A tryptophan in a strand near the C-terminus marks the binding site on the target, a peptidase M15A C-terminal domain-containing protein from a Gammaproteobacteria bacterium. The binder is a three-helix miniprotein of 90 residues. All structures and outcomes here are computed, and none comes from an experiment.

Target: MSERLSKNFTVDELKCPCCGECKMDAGFITILQSIRTDLGVRFSAVKGGGYRCASYNGSTTGAHVEGKAIDPDLPREYYFRFMELGIKHGLTGIGVKNKGGKFQIHGDSADQIDGKRPRPWIWTY

Starting binder: QSEIDKNIKRNMKDFKELEKIFKEDGTSAEDRQLLLMIIFVFVGYVLKLKGDEENLKKLEELKEEYKKAAAKLDEKKFKEIFDKLIELLK

Predicted starting complex, target first:
Amino acid sequence: MSERLSKNFTVDELKCPCCGECKMDAGFITILQSIRTDLGVRFSAVKGGGYRCASYNGSTTGAHVEGKAIDPDLPREYYFRFMELGIKHGLTGIGVKNKGGKFQIHGDSADQIDGKRPRPWIWTY
Amino acid sequence: QSEIDKNIKRNMKDFKELEKIFKEDGTSAEDRQLLLMIIFVFVGYVLKLKGDEENLKKLEELKEEYKKAAAKLDEKKFKEIFDKLIELLK
């Protein structure tokens, strides 16, 4: 049985696929659970869409390495509502992957890092 | 506050590229829908930071138009909604 991070999210859902670690920030998990509650539909993360260790991430910095991010496994019809609720509950970063007709959402509560990581921020990649 | 304004200006560069992709004839209806969602979020964010209550109300009306268009993947309506969204930033 997987350890629970909150009412609706478990370690198995959010752990790094490389090493199995799941160093999720508690504040971010509170935000994520609030979004889940208001959205009213079940979702998890895509593979590698939760915590990432530095090796899996390819860098020692980043919202996923900090345990402050999710790439949610949601149908496209919920993307808009997820982003709205995310901003309401405290996400500071919203990213939308836009390659070859495959879209994926990223949400994070990462802090501003002057000169490196603007927050709040909305971007495509 | 000034950091927020700086971030908006930097973010505007990304949205100019999205506008270009949105208008390309080869862009699918599904891609236009997703780009619209991103643009709605961005416009709402900017209007809130400016305290523009009148245009926030118009934005909510556009969200209702969007919901109807999205149910049918109505590309003509997507393009009309896009133009209306851009007007809210002027």

Binder helix 1 lies along the target's P118 to I122 stretch, helix 2 runs from the target's V96 and F103 to F80 and M83, and helix 3 meets its F80 and E84. Each trial makes a change in the parent sequence, the best binder so far, and is compared with it.

The first trial, N7Q, lengthens a helix 1 asparagine that rests on target P118 and hydrogen-bonds to the backbone of R119. With N7Q built in, the target is predicted to find the binder a looser partner. No reliable bound arrangement emerges. The extra methylene may carry the amide past its backbone partner.

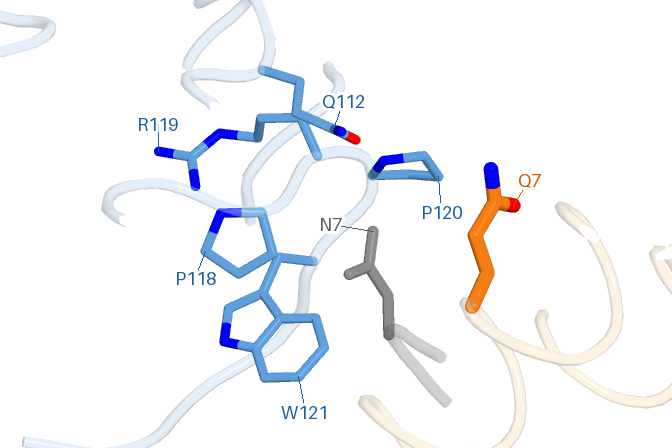
N7Q near target P118, R119 and W121, with the old side chain in gray, the new one in orange and target residues in blue. Throughout, dashed lines are the polar contacts of just the one model drawn; a bond that most other predictions lack is treated as absent in the text.

F15Y adds a hydroxyl to a helix 1 ring that only grazes target I122. The prediction is about the same binding, and the parent sequence stays. The tyrosine finds no lasting contact and the binder shifts. Its D31 gains a salt bridge to target R76, while hydrogen bonds to Q112 and R119 and packing on V96 are lost, so gains and losses may roughly cancel.

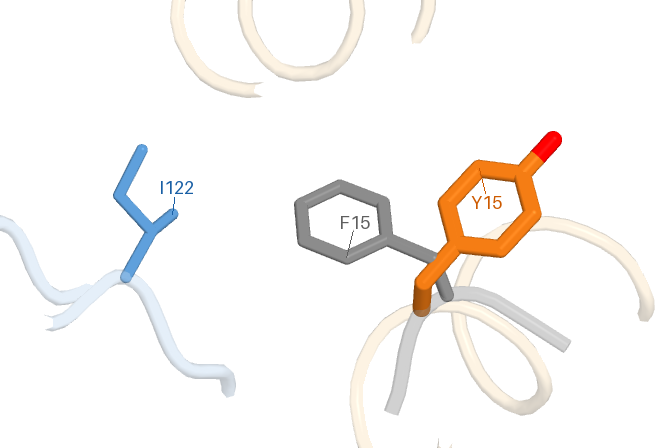
F15Y beside target I122.

K63L replaces a helix 3 lysine that lies against target F80 and forms a salt bridge with E84. Owing to K63L, the modelled complex weakens. Its geometry becomes uncertain. Leucine could suit the aromatic ring, but it cannot pair with the glutamate, which probably matters here.

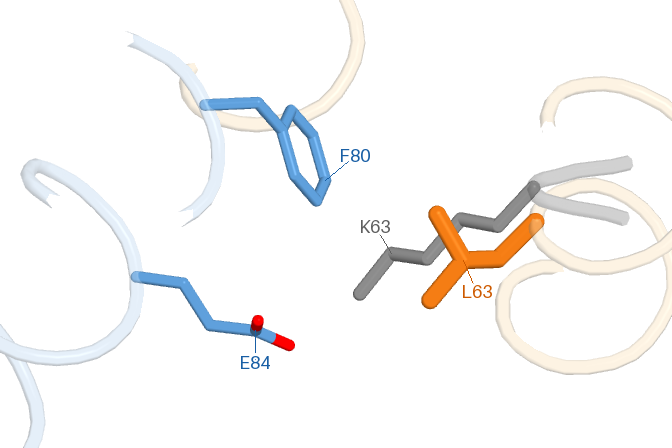
K63L with target F80 and E84.

E3T alters a helix 1 glutamate that touches and hydrogen-bonds to target Q112, close to the like-charged D114. The predicted consequence is strengthened binding, and E3T enters the parent sequence. Threonine keeps the packing on Q112 without the hydrogen bond, and binder L34 gains contact with target R76. Relief of charge repulsion plausibly outweighs the lost bond.

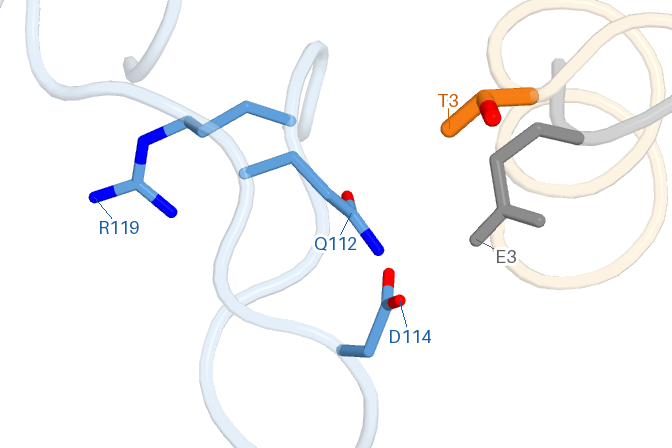
E3T with target Q112, D114 and R119.

F42V shrinks a helix 2 phenylalanine that sits against target I122. As a result, predicted affinity decreases. The binder has no well-defined placement, perhaps because valine is too short to cover the isoleucine or to support the neighboring binder side chains.

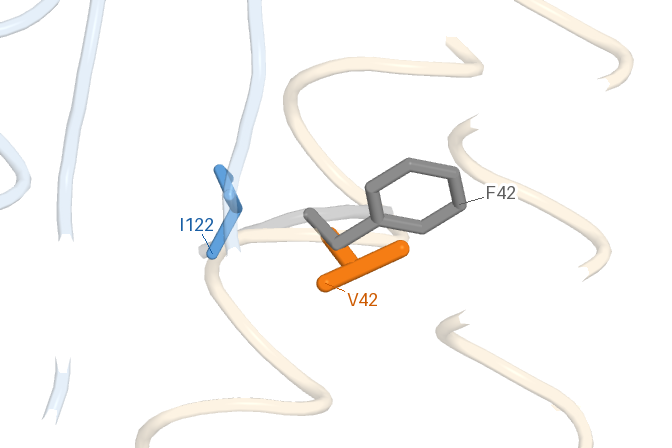
F42V beside target I122.

R10M removes a helix 1 arginine that lies on target P118 and W121. If the binder carries R10M, the target is expected to hold it more loosely. No dependable model of the complex results. Methionine offers a flexible chain but no guanidinium group, which may be what suits the tryptophan ring.

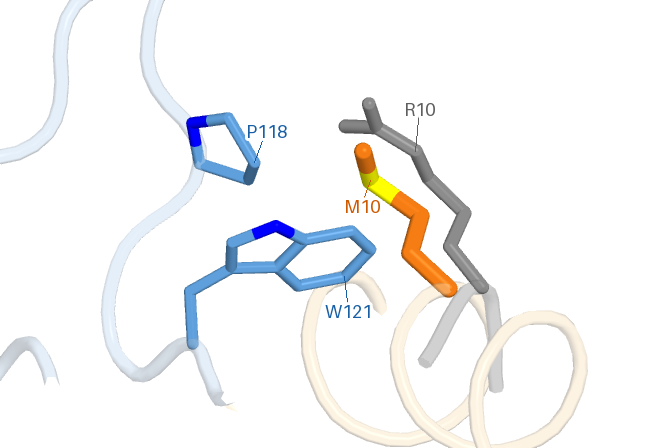
R10M with target P118 and W121.

D31K reverses the charge of a helix 2 aspartate that contacts target F103. The prediction is a much worse binder. Its position on the target is unresolved. A long cation may be unwelcome in the region of target R76, although contact with F103 alone does not explain so large an effect.

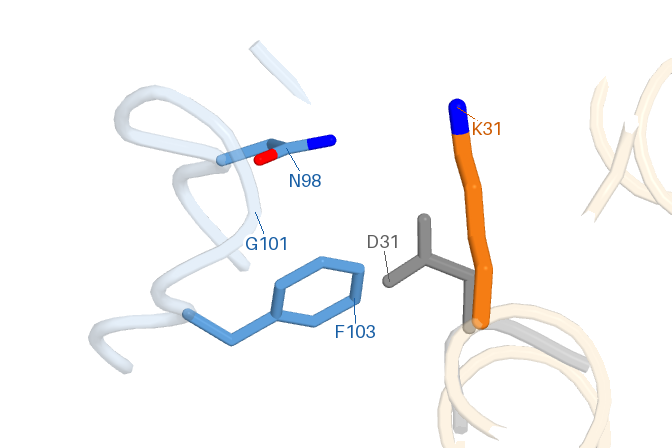
D31K laid onto the earlier design's pose, near target N98, G101 and F103.

N7M returns to the asparagine that, in the current parent sequence, hydrogen-bonds to target Q112 and the R119 backbone and touches P118 and W121. Owing to N7M, the computed complex weakens. As with glutamine, no convincing bound structure appears. Both replacements are longer, suggesting that this position needs an amide at just the reach of asparagine.

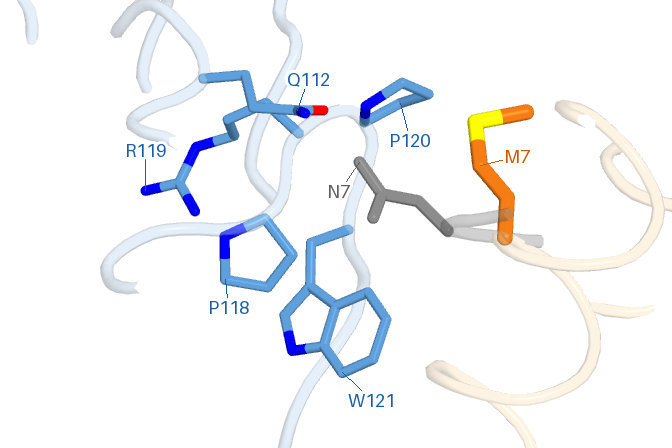
N7M with target Q112, P118, R119 and W121.

L35Y places an aromatic ring on helix 2, where leucine has no persistent contact with the target. The expected consequence is stronger binding, and the change is carried forward. Tyrosine reaches target T124, probably extending the interface along that strand. Binder N7 trades contact with target W121 for packing on R119, while binder D31 and L34 lose contact with target F103 and R76, respectively.

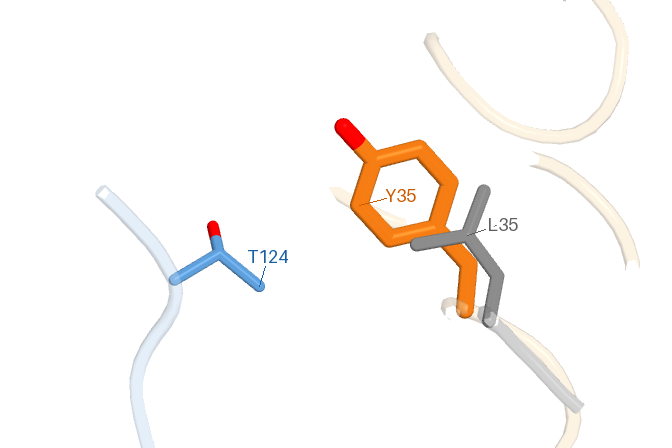
L35Y beside target T124.

F40R puts a charge in place of a helix 2 phenylalanine that packs against target F80. As a result, predicted affinity falls sharply. Arginine still touches F80 and adds a salt bridge to E84, but binder K63 loses its packing on F80. The new ion pair seems a poor exchange for a nonpolar ring, and it may compete with the lysine.

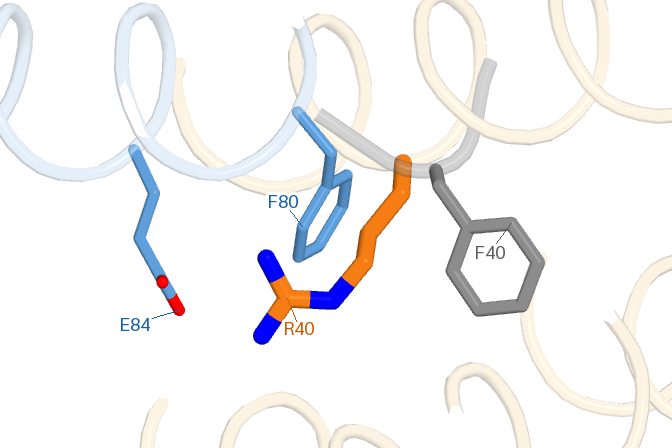
F40R with target F80 and E84.

N11K changes a helix 1 asparagine that rests on target W121 and hydrogen-bonds to the I122 backbone. With N11K, the target is predicted to find a looser partner. Lysine keeps both interactions and, along with binder I38 and V41, gains packing on I122, while binder N7 loses packing on R119. These contacts do not explain the decline, though holding a charge against the strand may be costly.

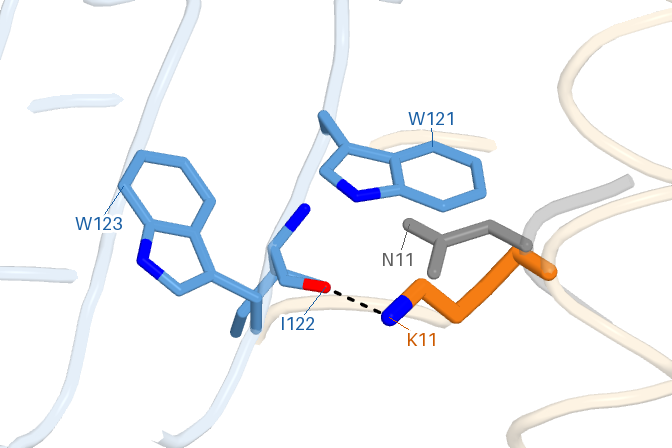
N11K with target W121, I122 and W123.

V41D introduces a carboxylate where a helix 2 valine sits against target F80 and M83. The modelled result is a far worse binder, with no credible docked position. The likely cause is a charge stripped of water in a hydrophobic patch, with the acidic target residue E84 nearby.

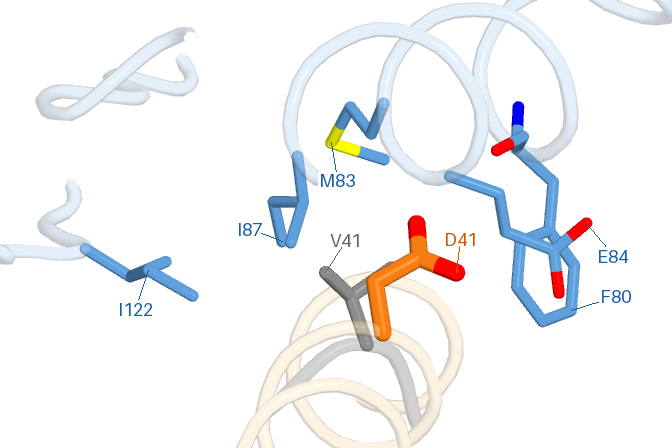
V41D laid onto the earlier design's pose, near target F80, M83, E84 and I87.

I38F enlarges a helix 2 isoleucine that contacts target V96. Owing to I38F, the predicted complex weakens. The ring reaches target Y79, M83, V96 and I105, but the binder moves. Despite other gains, including a salt bridge from its D31 to target R76, its I4, L34 and F40 lose their respective contacts with target P120, V96 and F80. The ring appears too bulky to fit without disturbing the rest of the interface.

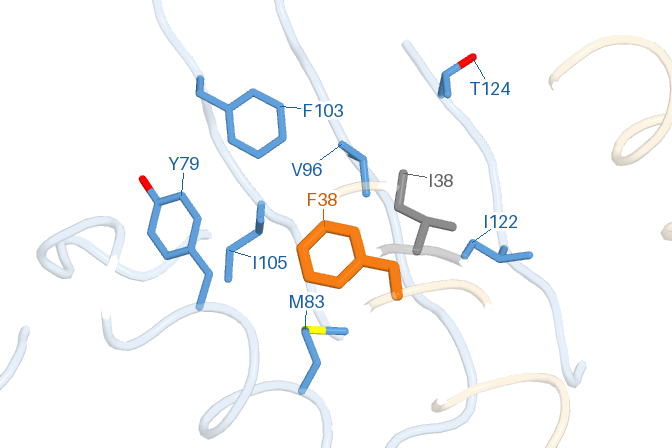
I38F among target Y79, M83, V96 and I105.

E30D shortens a helix 2 glutamate that only brushes target F103. The computed consequence is strengthened binding, and E30D joins the parent sequence. Aspartate forms a salt bridge with target R76, probably because the shorter chain positions the carboxylate better. Binder F15 and M37 also settle onto target I122 and F103, respectively, while binder N7 gives up packing on R119.

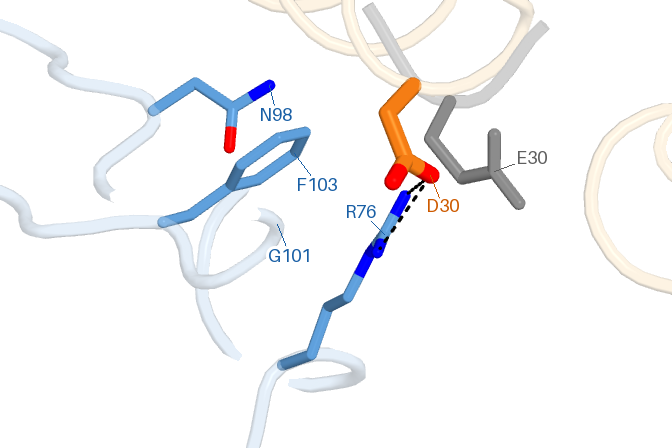
E30D with target R76, N98 and F103.

F40Y adds a hydroxyl to the helix 2 ring that rests on target F80. As a result, affinity is expected to decrease. Tyrosine keeps that contact, so the packing offers no clear explanation. Together with F40R, the trial suggests that this position prefers a wholly nonpolar side chain.

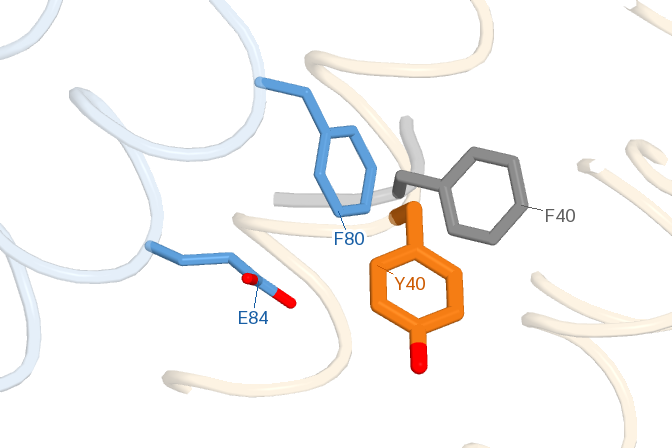
F40Y with target F80 and E84.

Y35F removes the hydroxyl from the helix 2 tyrosine that touches target T124. If the binder carries Y35F, the target is predicted to hold it less tightly. Like the original leucine, phenylalanine makes no lasting contact. The benefit of tyrosine therefore seems to depend on the reach or polarity of its hydroxyl.

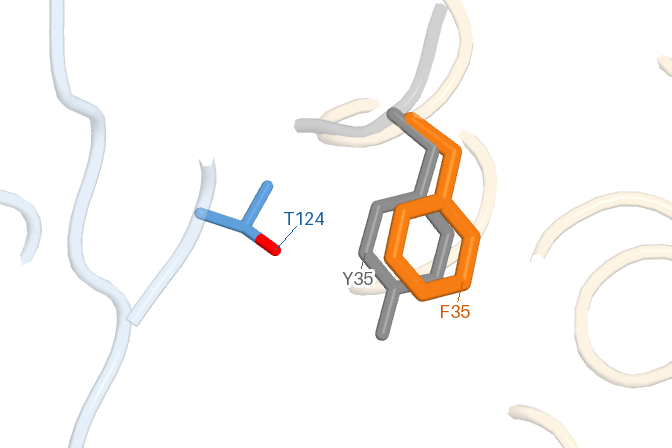
Y35F beside target T124.

N11L puts a nonpolar side chain in place of the asparagine that meets target W121 and the I122 backbone. The prediction is a much worse binder. Leucine loses both interactions and only skims P120. Binder T3, I4 and N7 lose packing on target Q112, P120 and P118, respectively, although binder R10 gains contact with P118 and Y45 bonds to the backbone of target L91. The backbone bond at position 11 probably anchors helix 1, which would explain why lysine, which keeps it, costs less.

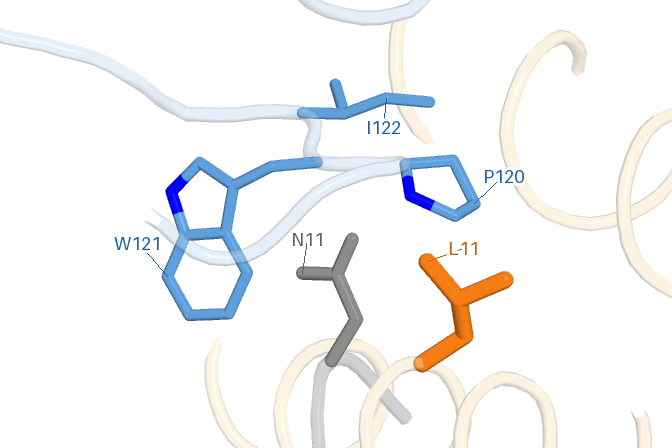
N11L with target P120, W121 and I122.

M37E places an acid on helix 2, where methionine packs against target F80, M83 and F103. Owing to M37E, the modelled complex strengthens, and the change is kept. Glutamate retains contact with F80 and takes over the salt bridge to R76 from binder D30. Binder L34 regains contact with target R76, and binder Y35 hydrogen-bonds to target N98. Position 37 apparently borders the hydrophobic patch, so its methylenes can pack while its carboxylate reaches the arginine.

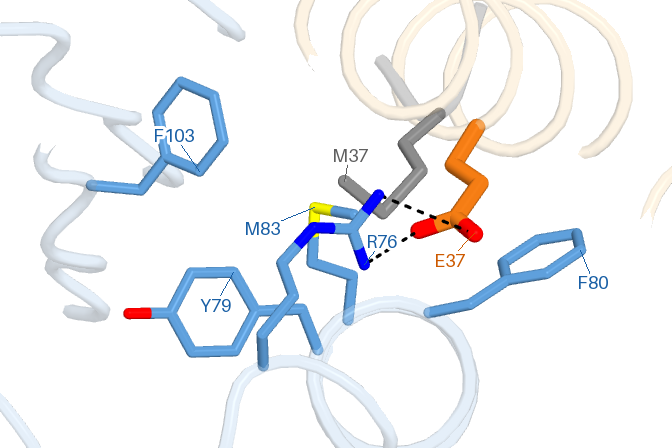
M37E with target R76, F80, M83 and F103.

The best design carries E3T+E30D+L35Y+M37E. It is predicted to bind far better than the starting binder, and its interface is modelled with confidence.

Final binder: QSTIDKNIKRNMKDFKELEKIFKEDGTSADDRQLYLEIIFVFVGYVLKLKGDEENLKKLEELKEEYKKAAAKLDEKKFKEIFDKLIELLK

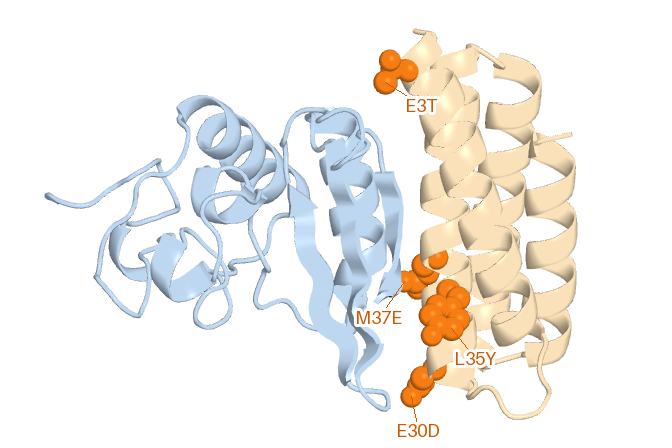
The final complex, with the target in pale blue, the binder in pale orange and the side chains that differ from the start as orange spheres.

For this target, the predictions favor a closely fitted nonpolar center with well-placed polar groups around it. The center comprises binder I38, F40, V41 and F42 against target F80, M83, V96 and I122. Isoleucine is preferred to a bulkier ring at 38, phenylalanine to the alternatives tried at 40 and 42, and valine to an acid at 41. On helix 1, the predictions favor asparagines at 7 and 11 to bond to the target backbone at R119 and I122, and arginine at 10 to lie on W121.

At the rim, they favor glutamate at binder position 37 to pair with target R76, aspartates at 30 and 31, lysine at 63 facing target E84, and tyrosine at 35, whose hydroxyl can reach target N98. Position 3, near target D114, does better small and neutral. They argue against a positive charge at 11, 31 or 40, a longer side chain at 7 and a nonpolar one at 11. Added contacts alone are a poor guide, since F40R, N11K and I38F all make new ones and are all predicted to bind less well.